Interviewer: The target is a SPOR domain-containing protein from Chromobacteriaceae, possibly just one domain of it: MYLQLGAFQNQDDADNLKAKLALLGVEAKIQSISVPDKGMVHRVRVGPLNRQDDVDRMRAQLRQDGVNAVVVKAE

The starting binder is a nanobody, numbered sequentially rather than by an antibody scheme: QVQLQESGGGLVQAGGSLRLSCAVSGIIVSLYAMYWYRQAPGKQRELVAIILRDGSTNYADSAKGRFTISRDNTKNTVYLQMDNLKPEDTAVYYCNAVRGSDDYWGQGTQVTVSS

Where is the site?

Designer: Mostly on the target's helical stretch from Gln11 to Leu23, plus loop residue Glu27 and strand residues Ile30, Ser32 and His42. All structures and binding effects here are computed, not measured.

Interviewer: What does p.Ile50Trp+p.Asn58Tyr do in the binder's CDR2?

Designer: Predicted affinity falls. Originally, Ile50 rests against target Ala19 and Leu23, and Asn58 against Leu23. Two larger rings may crowd that patch, but the new design cannot be placed reliably.

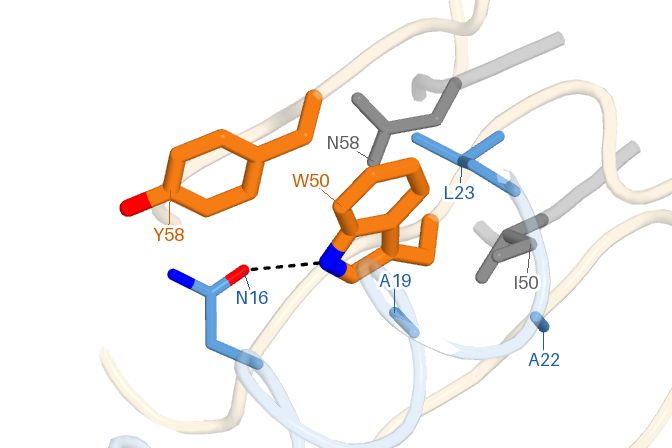
p.Ile50Trp+p.Asn58Tyr near target Ala19 and Leu23, with old side chains gray, new ones orange and target residues blue. In every panel, a dashed line is a polar contact in that particular model; the text counts only contacts that most of the models share.

Interviewer: And p.Tyr35Glu+p.Ser101Asn, in CDR1 and CDR3?

Designer: The predicted effect is strongly negative. Tyr35 grazes target Asp15, Lys18, Ala19 and Ala22, while Ser101 brushes Ile30 and Ser32. A carboxylate may be unwelcome beside those alanines, though no dependable pose supports this.

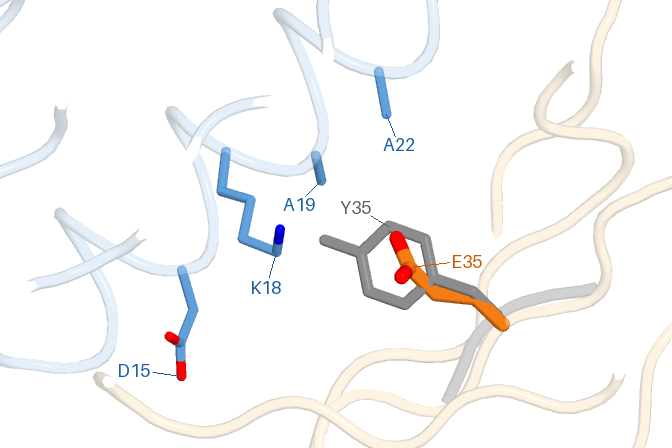
p.Tyr35Glu, overlaid on the earlier pose, near target Asp15, Lys18, Ala19 and Ala22.

Interviewer: How about p.Ile50Met+p.Arg53Leu, both in CDR2?

Designer: It is computed to be very unfavorable, with an uncertain binding mode. Leucine cannot keep Arg53's salt bridge to target Asp12, and flexible methionine may fit the helix less well than isoleucine.

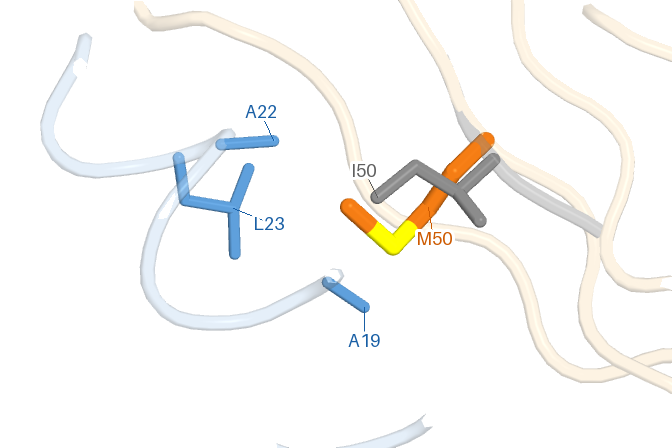
p.Ile50Met beside target Ala19, Ala22 and Leu23.

Interviewer: What about p.Tyr35Phe+p.Val98Thr?

Designer: This is predicted to be harmful. Position 35 loses its hydroxyl, while CDR3's Val98, which leans on target Lys18, turns polar. Without a trustworthy pose, either could be responsible.

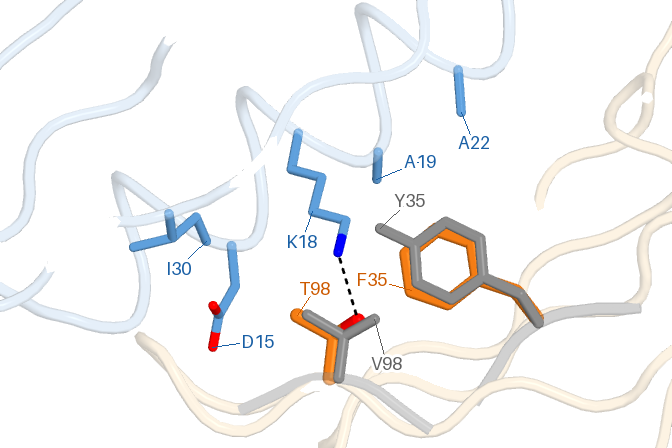
p.Tyr35Phe+p.Val98Thr near target Asp15, Lys18, Ala19 and Ala22.

Interviewer: And p.Ile50Leu+p.Asn58Phe?

Designer: Predicted affinity rises, making this the current lead. The partners stay the same: Leu50 meets target Ala19 and Leu23, and Phe58 meets Leu23. Leucine's different branching and a nonpolar ring plausibly cover this hydrophobic patch better, though their contributions cannot be separated.

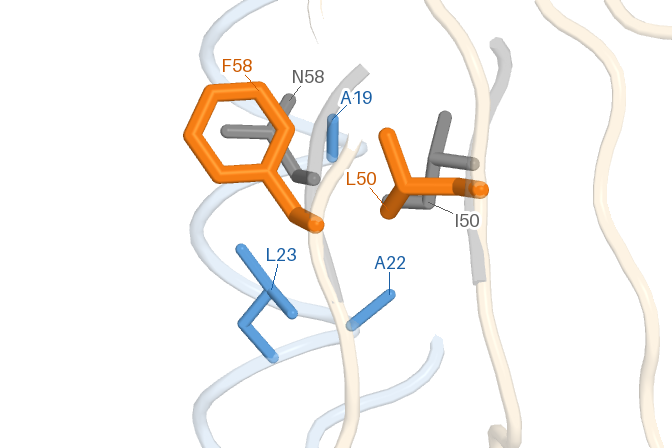
p.Ile50Leu+p.Asn58Phe beside target Ala19, Ala22 and Leu23.

Interviewer: From there, what does p.Leu50Phe+p.Phe58Tyr do?

Designer: It is predicted to destabilize the complex greatly, and no credible pose emerges. A ring at 50 may be too bulky against target Ala19, or the added hydroxyl may suit Leu23 poorly.

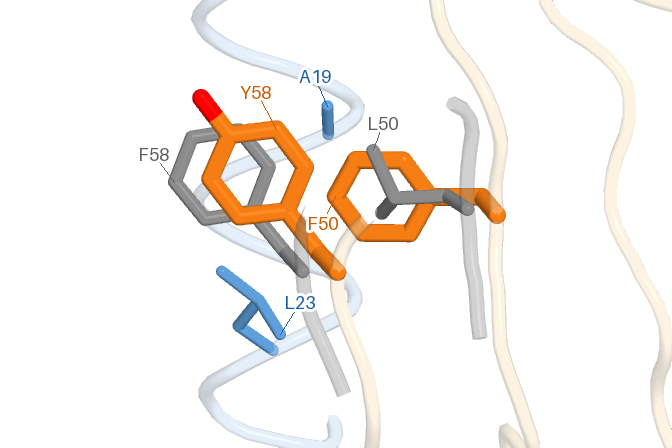
p.Leu50Phe+p.Phe58Tyr beside target Ala19 and Leu23.

Interviewer: What happens with p.Leu50Val+p.Ser101Gly?

Designer: Predicted affinity falls sharply. Shorter Val50 loses target Leu23 and only skims Ala19. Gly101 gains a backbone hydrogen bond to target Ser32, which apparently cannot make up for the lost packing.

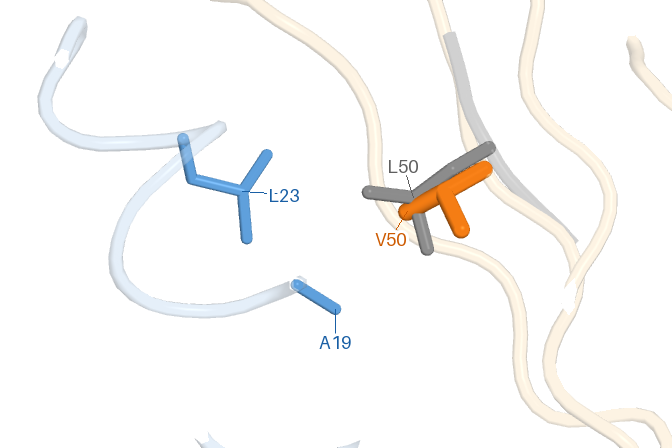
p.Leu50Val beside target Ala19 and Leu23.

Interviewer: And p.Leu50Val+p.Gly100Trp?

Designer: That is computed to be highly unfavorable, with its placement in doubt. In the current lead, Gly100's backbone hydrogen-bonds to target Asp15. Tryptophan might disturb this, but the shortened side chain at 50 could also explain the result.

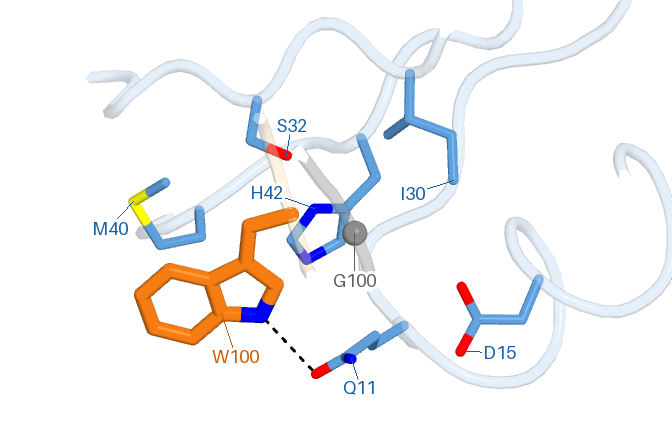
p.Gly100Trp near target Gln11, Asp15, Ser32 and His42.

Interviewer: How does p.Arg99His+p.Ser101Tyr fare in CDR3?

Designer: It is predicted to be very harmful. Arg99 only grazes target Gln11 and Asp15, whereas His99 hydrogen-bonds to both and presses against Gln11. Tyr101, like serine, just brushes Ile30 and Ser32. These contacts do not explain the loss.

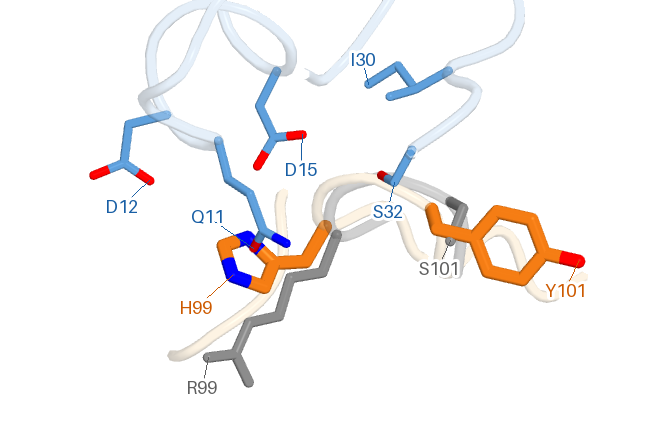
p.Arg99His+p.Ser101Tyr near target Gln11, Asp15, Ile30 and Ser32.

Interviewer: What about p.Phe58Asn+p.Ser101Asp?

Designer: The predicted effect is negative. Asn58 still meets target Leu23, and Asp101 settles closer against Ser32. Giving up the ring probably sacrifices hydrophobic coverage, although the new charge may also carry a cost.

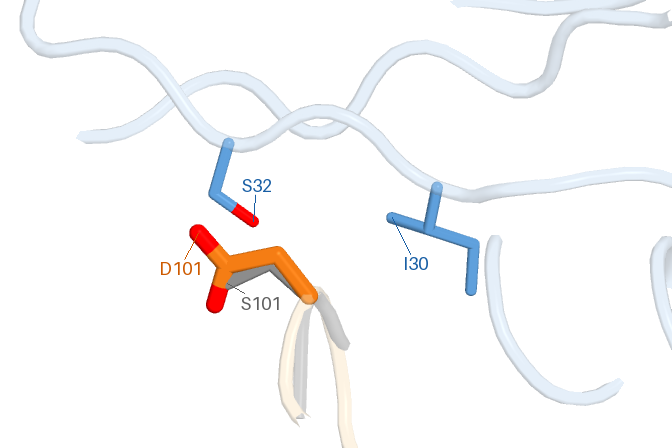
p.Ser101Asp beside target Ile30 and Ser32.

Interviewer: And p.Tyr35Val+p.Tyr59Phe?

Designer: Predicted affinity falls steeply, leaving no reliable pose. In the current lead, Tyr35 lies against target Ala19 and Ala22 and hydrogen-bonds to Ala19's backbone. Valine has neither the reach nor the hydroxyl. CDR2's Tyr59 has only a glancing contact with target Leu23, so I suspect position 35.

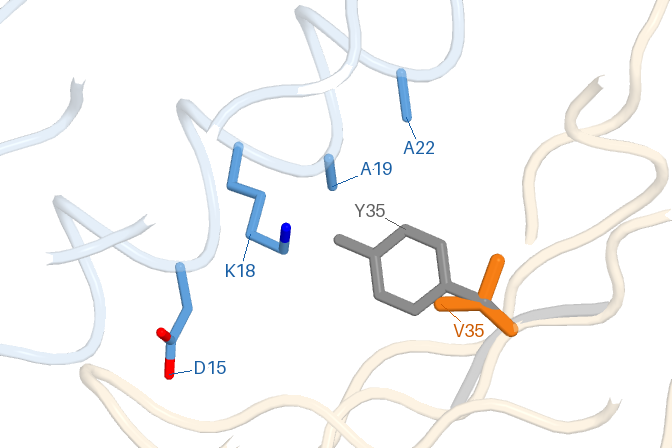
p.Tyr35Val, overlaid on the earlier pose, near target Ala19 and Ala22.

Interviewer: What comes of p.Leu50Glu+p.Arg53Tyr?

Designer: It is predicted to destabilize the complex severely. The geometry is uncertain, but glutamate would bring charge to hydrophobic target Ala19 and Leu23, and tyrosine cannot form the salt bridge to Asp12.

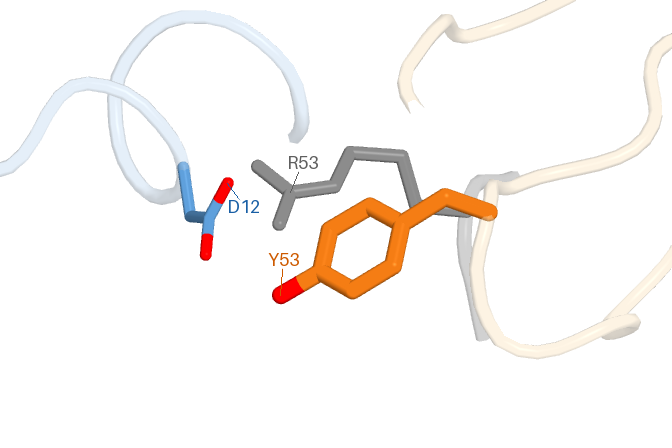
p.Arg53Tyr, overlaid on the earlier pose, beside target Asp12.

Interviewer: And p.Tyr35Asp+p.Tyr59Val?

Designer: This is computed to be strongly unfavorable, with no convincing pose. Short, charged aspartate is unlikely to replace Tyr35's packing or its bond to the target Ala19 backbone. Losing the ring at 59 might add to the cost.

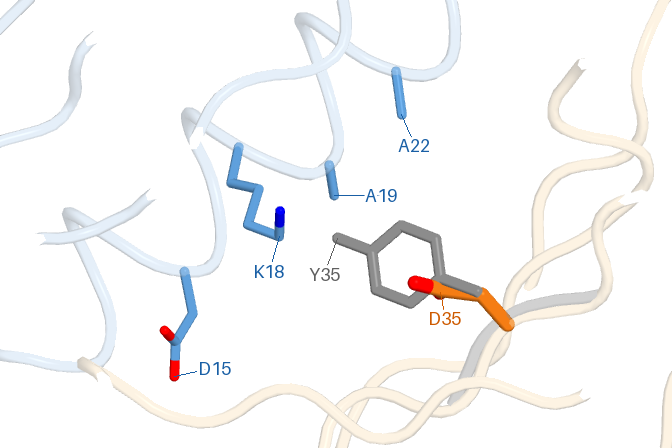
p.Tyr35Asp, overlaid on the earlier pose, near target Asp15, Ala19 and Ala22.

Interviewer: What does p.Ala33Ser+p.Gly100Arg do?

Designer: It is predicted to stabilize the complex and becomes the current lead. Arg100 trades glycine's backbone bond to target Asp15 for a hydrogen bond to Gln11 and packing against Gln11, Ser32 and His42, probably filling unused space. In CDR1, Ser33 now grazes Asp15.

Elsewhere, binder Arg53 adds a salt bridge to target Asp15, and Ser101 bonds to Ser32's backbone. Tyr35 gains packing with target Lys18 but loses its Ala19 hydrogen bond, and Leu50 slips off Leu23.

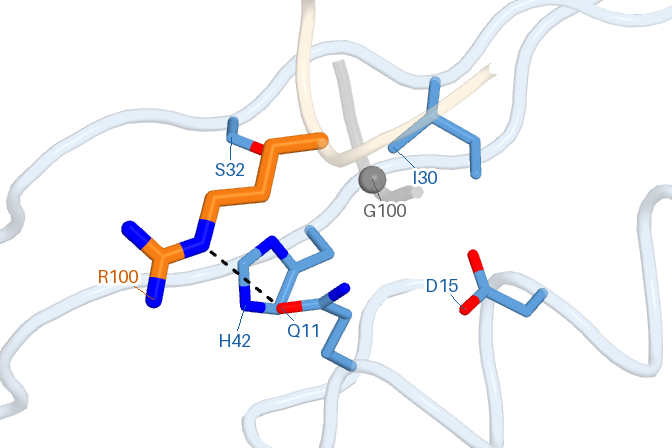
p.Gly100Arg near target Gln11, Asp15, Ser32 and His42.

Interviewer: And p.Leu31Arg+p.Arg100Val?

Designer: This is predicted to be helpful, and it takes over as the current lead. Val100 gives up the Gln11 hydrogen bond and Ser32 packing, but still lies against target Gln11 and His42 and restores the backbone bond to Asp15. Binder Tyr35 regains its Ala19 bond and Leu50 its Leu23 contact, while the Tyr35–Lys18 packing and Ser101–Ser32 bond disappear.

Compact valine may let the binder seat better. CDR1 position 31 makes no lasting contact before or after, though an indirect effect is possible.

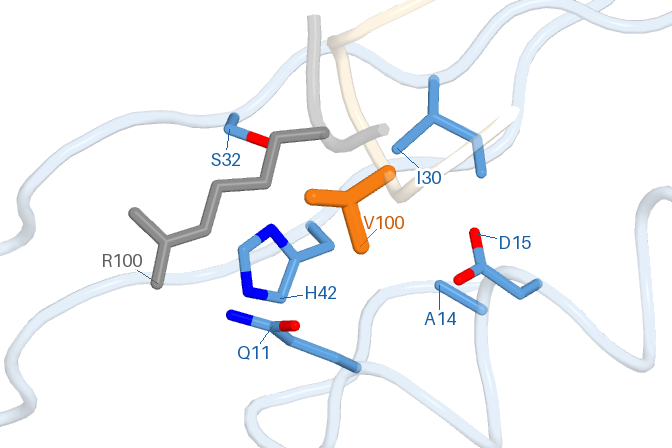
p.Arg100Val near target Gln11, Asp15 and His42.

Interviewer: How about p.Ile28Thr+p.Val98Ala?

Designer: Predicted affinity falls a long way. Ala98 scarcely reaches target Lys18, and Tyr35 loses its bond to the Ala19 backbone. Neither residue at CDR1 position 28 steadily touches the target, so lost packing against lysine's hydrocarbon stem seems the likelier cause.

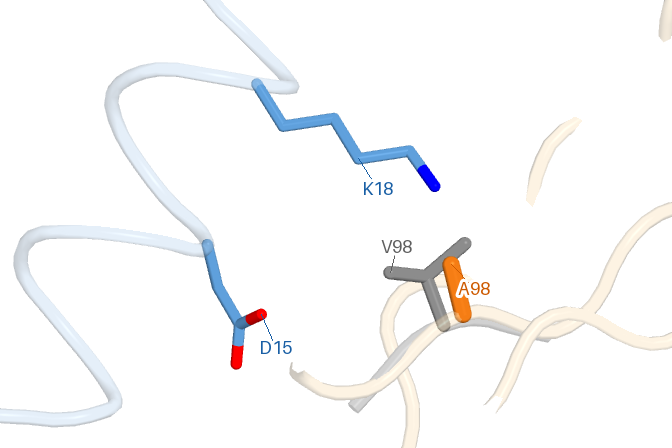
p.Val98Ala beside target Asp15 and Lys18.

Interviewer: And p.Phe58Tyr+p.Val100Lys?

Designer: The predicted effect is markedly negative. Tyr58 still contacts target Leu23. Lys100 keeps the packing against Gln11 and His42 and hydrogen-bonds to Gln11, but drops the backbone bond to Asp15. Arginine also lacks that bond in a design computed to be favorable, so its loss is an incomplete explanation. The hydroxyl at 58 may contribute.

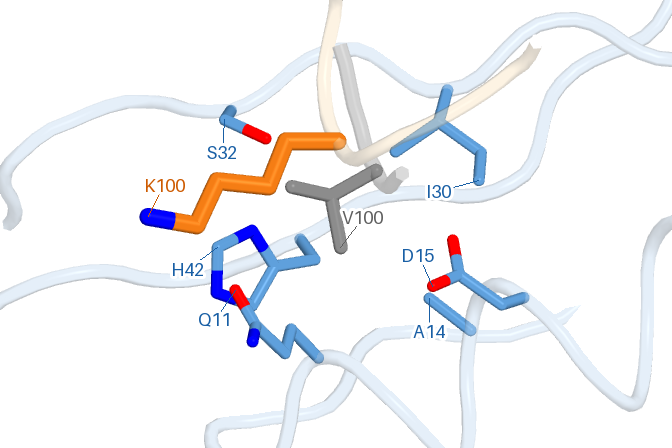
p.Val100Lys near target Gln11, Asp15 and His42.

Interviewer: Which design is best overall?

Designer: The one carrying p.Leu31Arg+p.Ala33Ser+p.Ile50Leu+p.Asn58Phe+p.Gly100Val: QVQLQESGGGLVQAGGSLRLSCAVSGIIVSRYSMYWYRQAPGKQRELVALILRDGSTFYADSAKGRFTISRDNTKNTVYLQMDNLKPEDTAVYYCNAVRVSDDYWGQGTQVTVSS

Its predicted binding is far better than the starting design's, with moderate confidence in the interface.

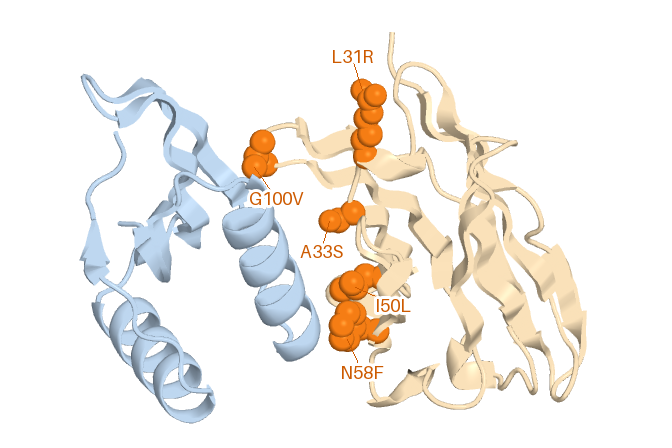
The whole final complex, with the target pale blue, the binder pale orange and side chains that differ from the start as orange spheres.

Interviewer: What does this target want from a binder?

Designer: The predictions favor nonpolar cover for target Ala19, Ala22 and Leu23, supplied by binder Leu47, Leu50 and Phe58, with Tyr35 offering both a ring and a hydroxyl to Ala19. They favor valine at 98 against target Lys18, and at 100 against Gln11 and His42, where the binder's backbone can bond to Asp15.

Complementary polar groups complete the modelled interface: binder Arg53 pairs with target Asp12 and Asp15, and Arg99 hydrogen-bonds to Gln11. Binder Arg45 with target Glu27 and binder Asp103 with target Lys18 add salt bridges, though these, like Leu47, are never varied.

Because changes come in pairs, individual blame is tentative. Still, the predictions argue against replacing Tyr35, Arg53 or Val98, against rings, charge or shorter side chains at 50, and against tyrosine at 58. Extra hydrogen bonds alone do not guarantee higher predicted affinity.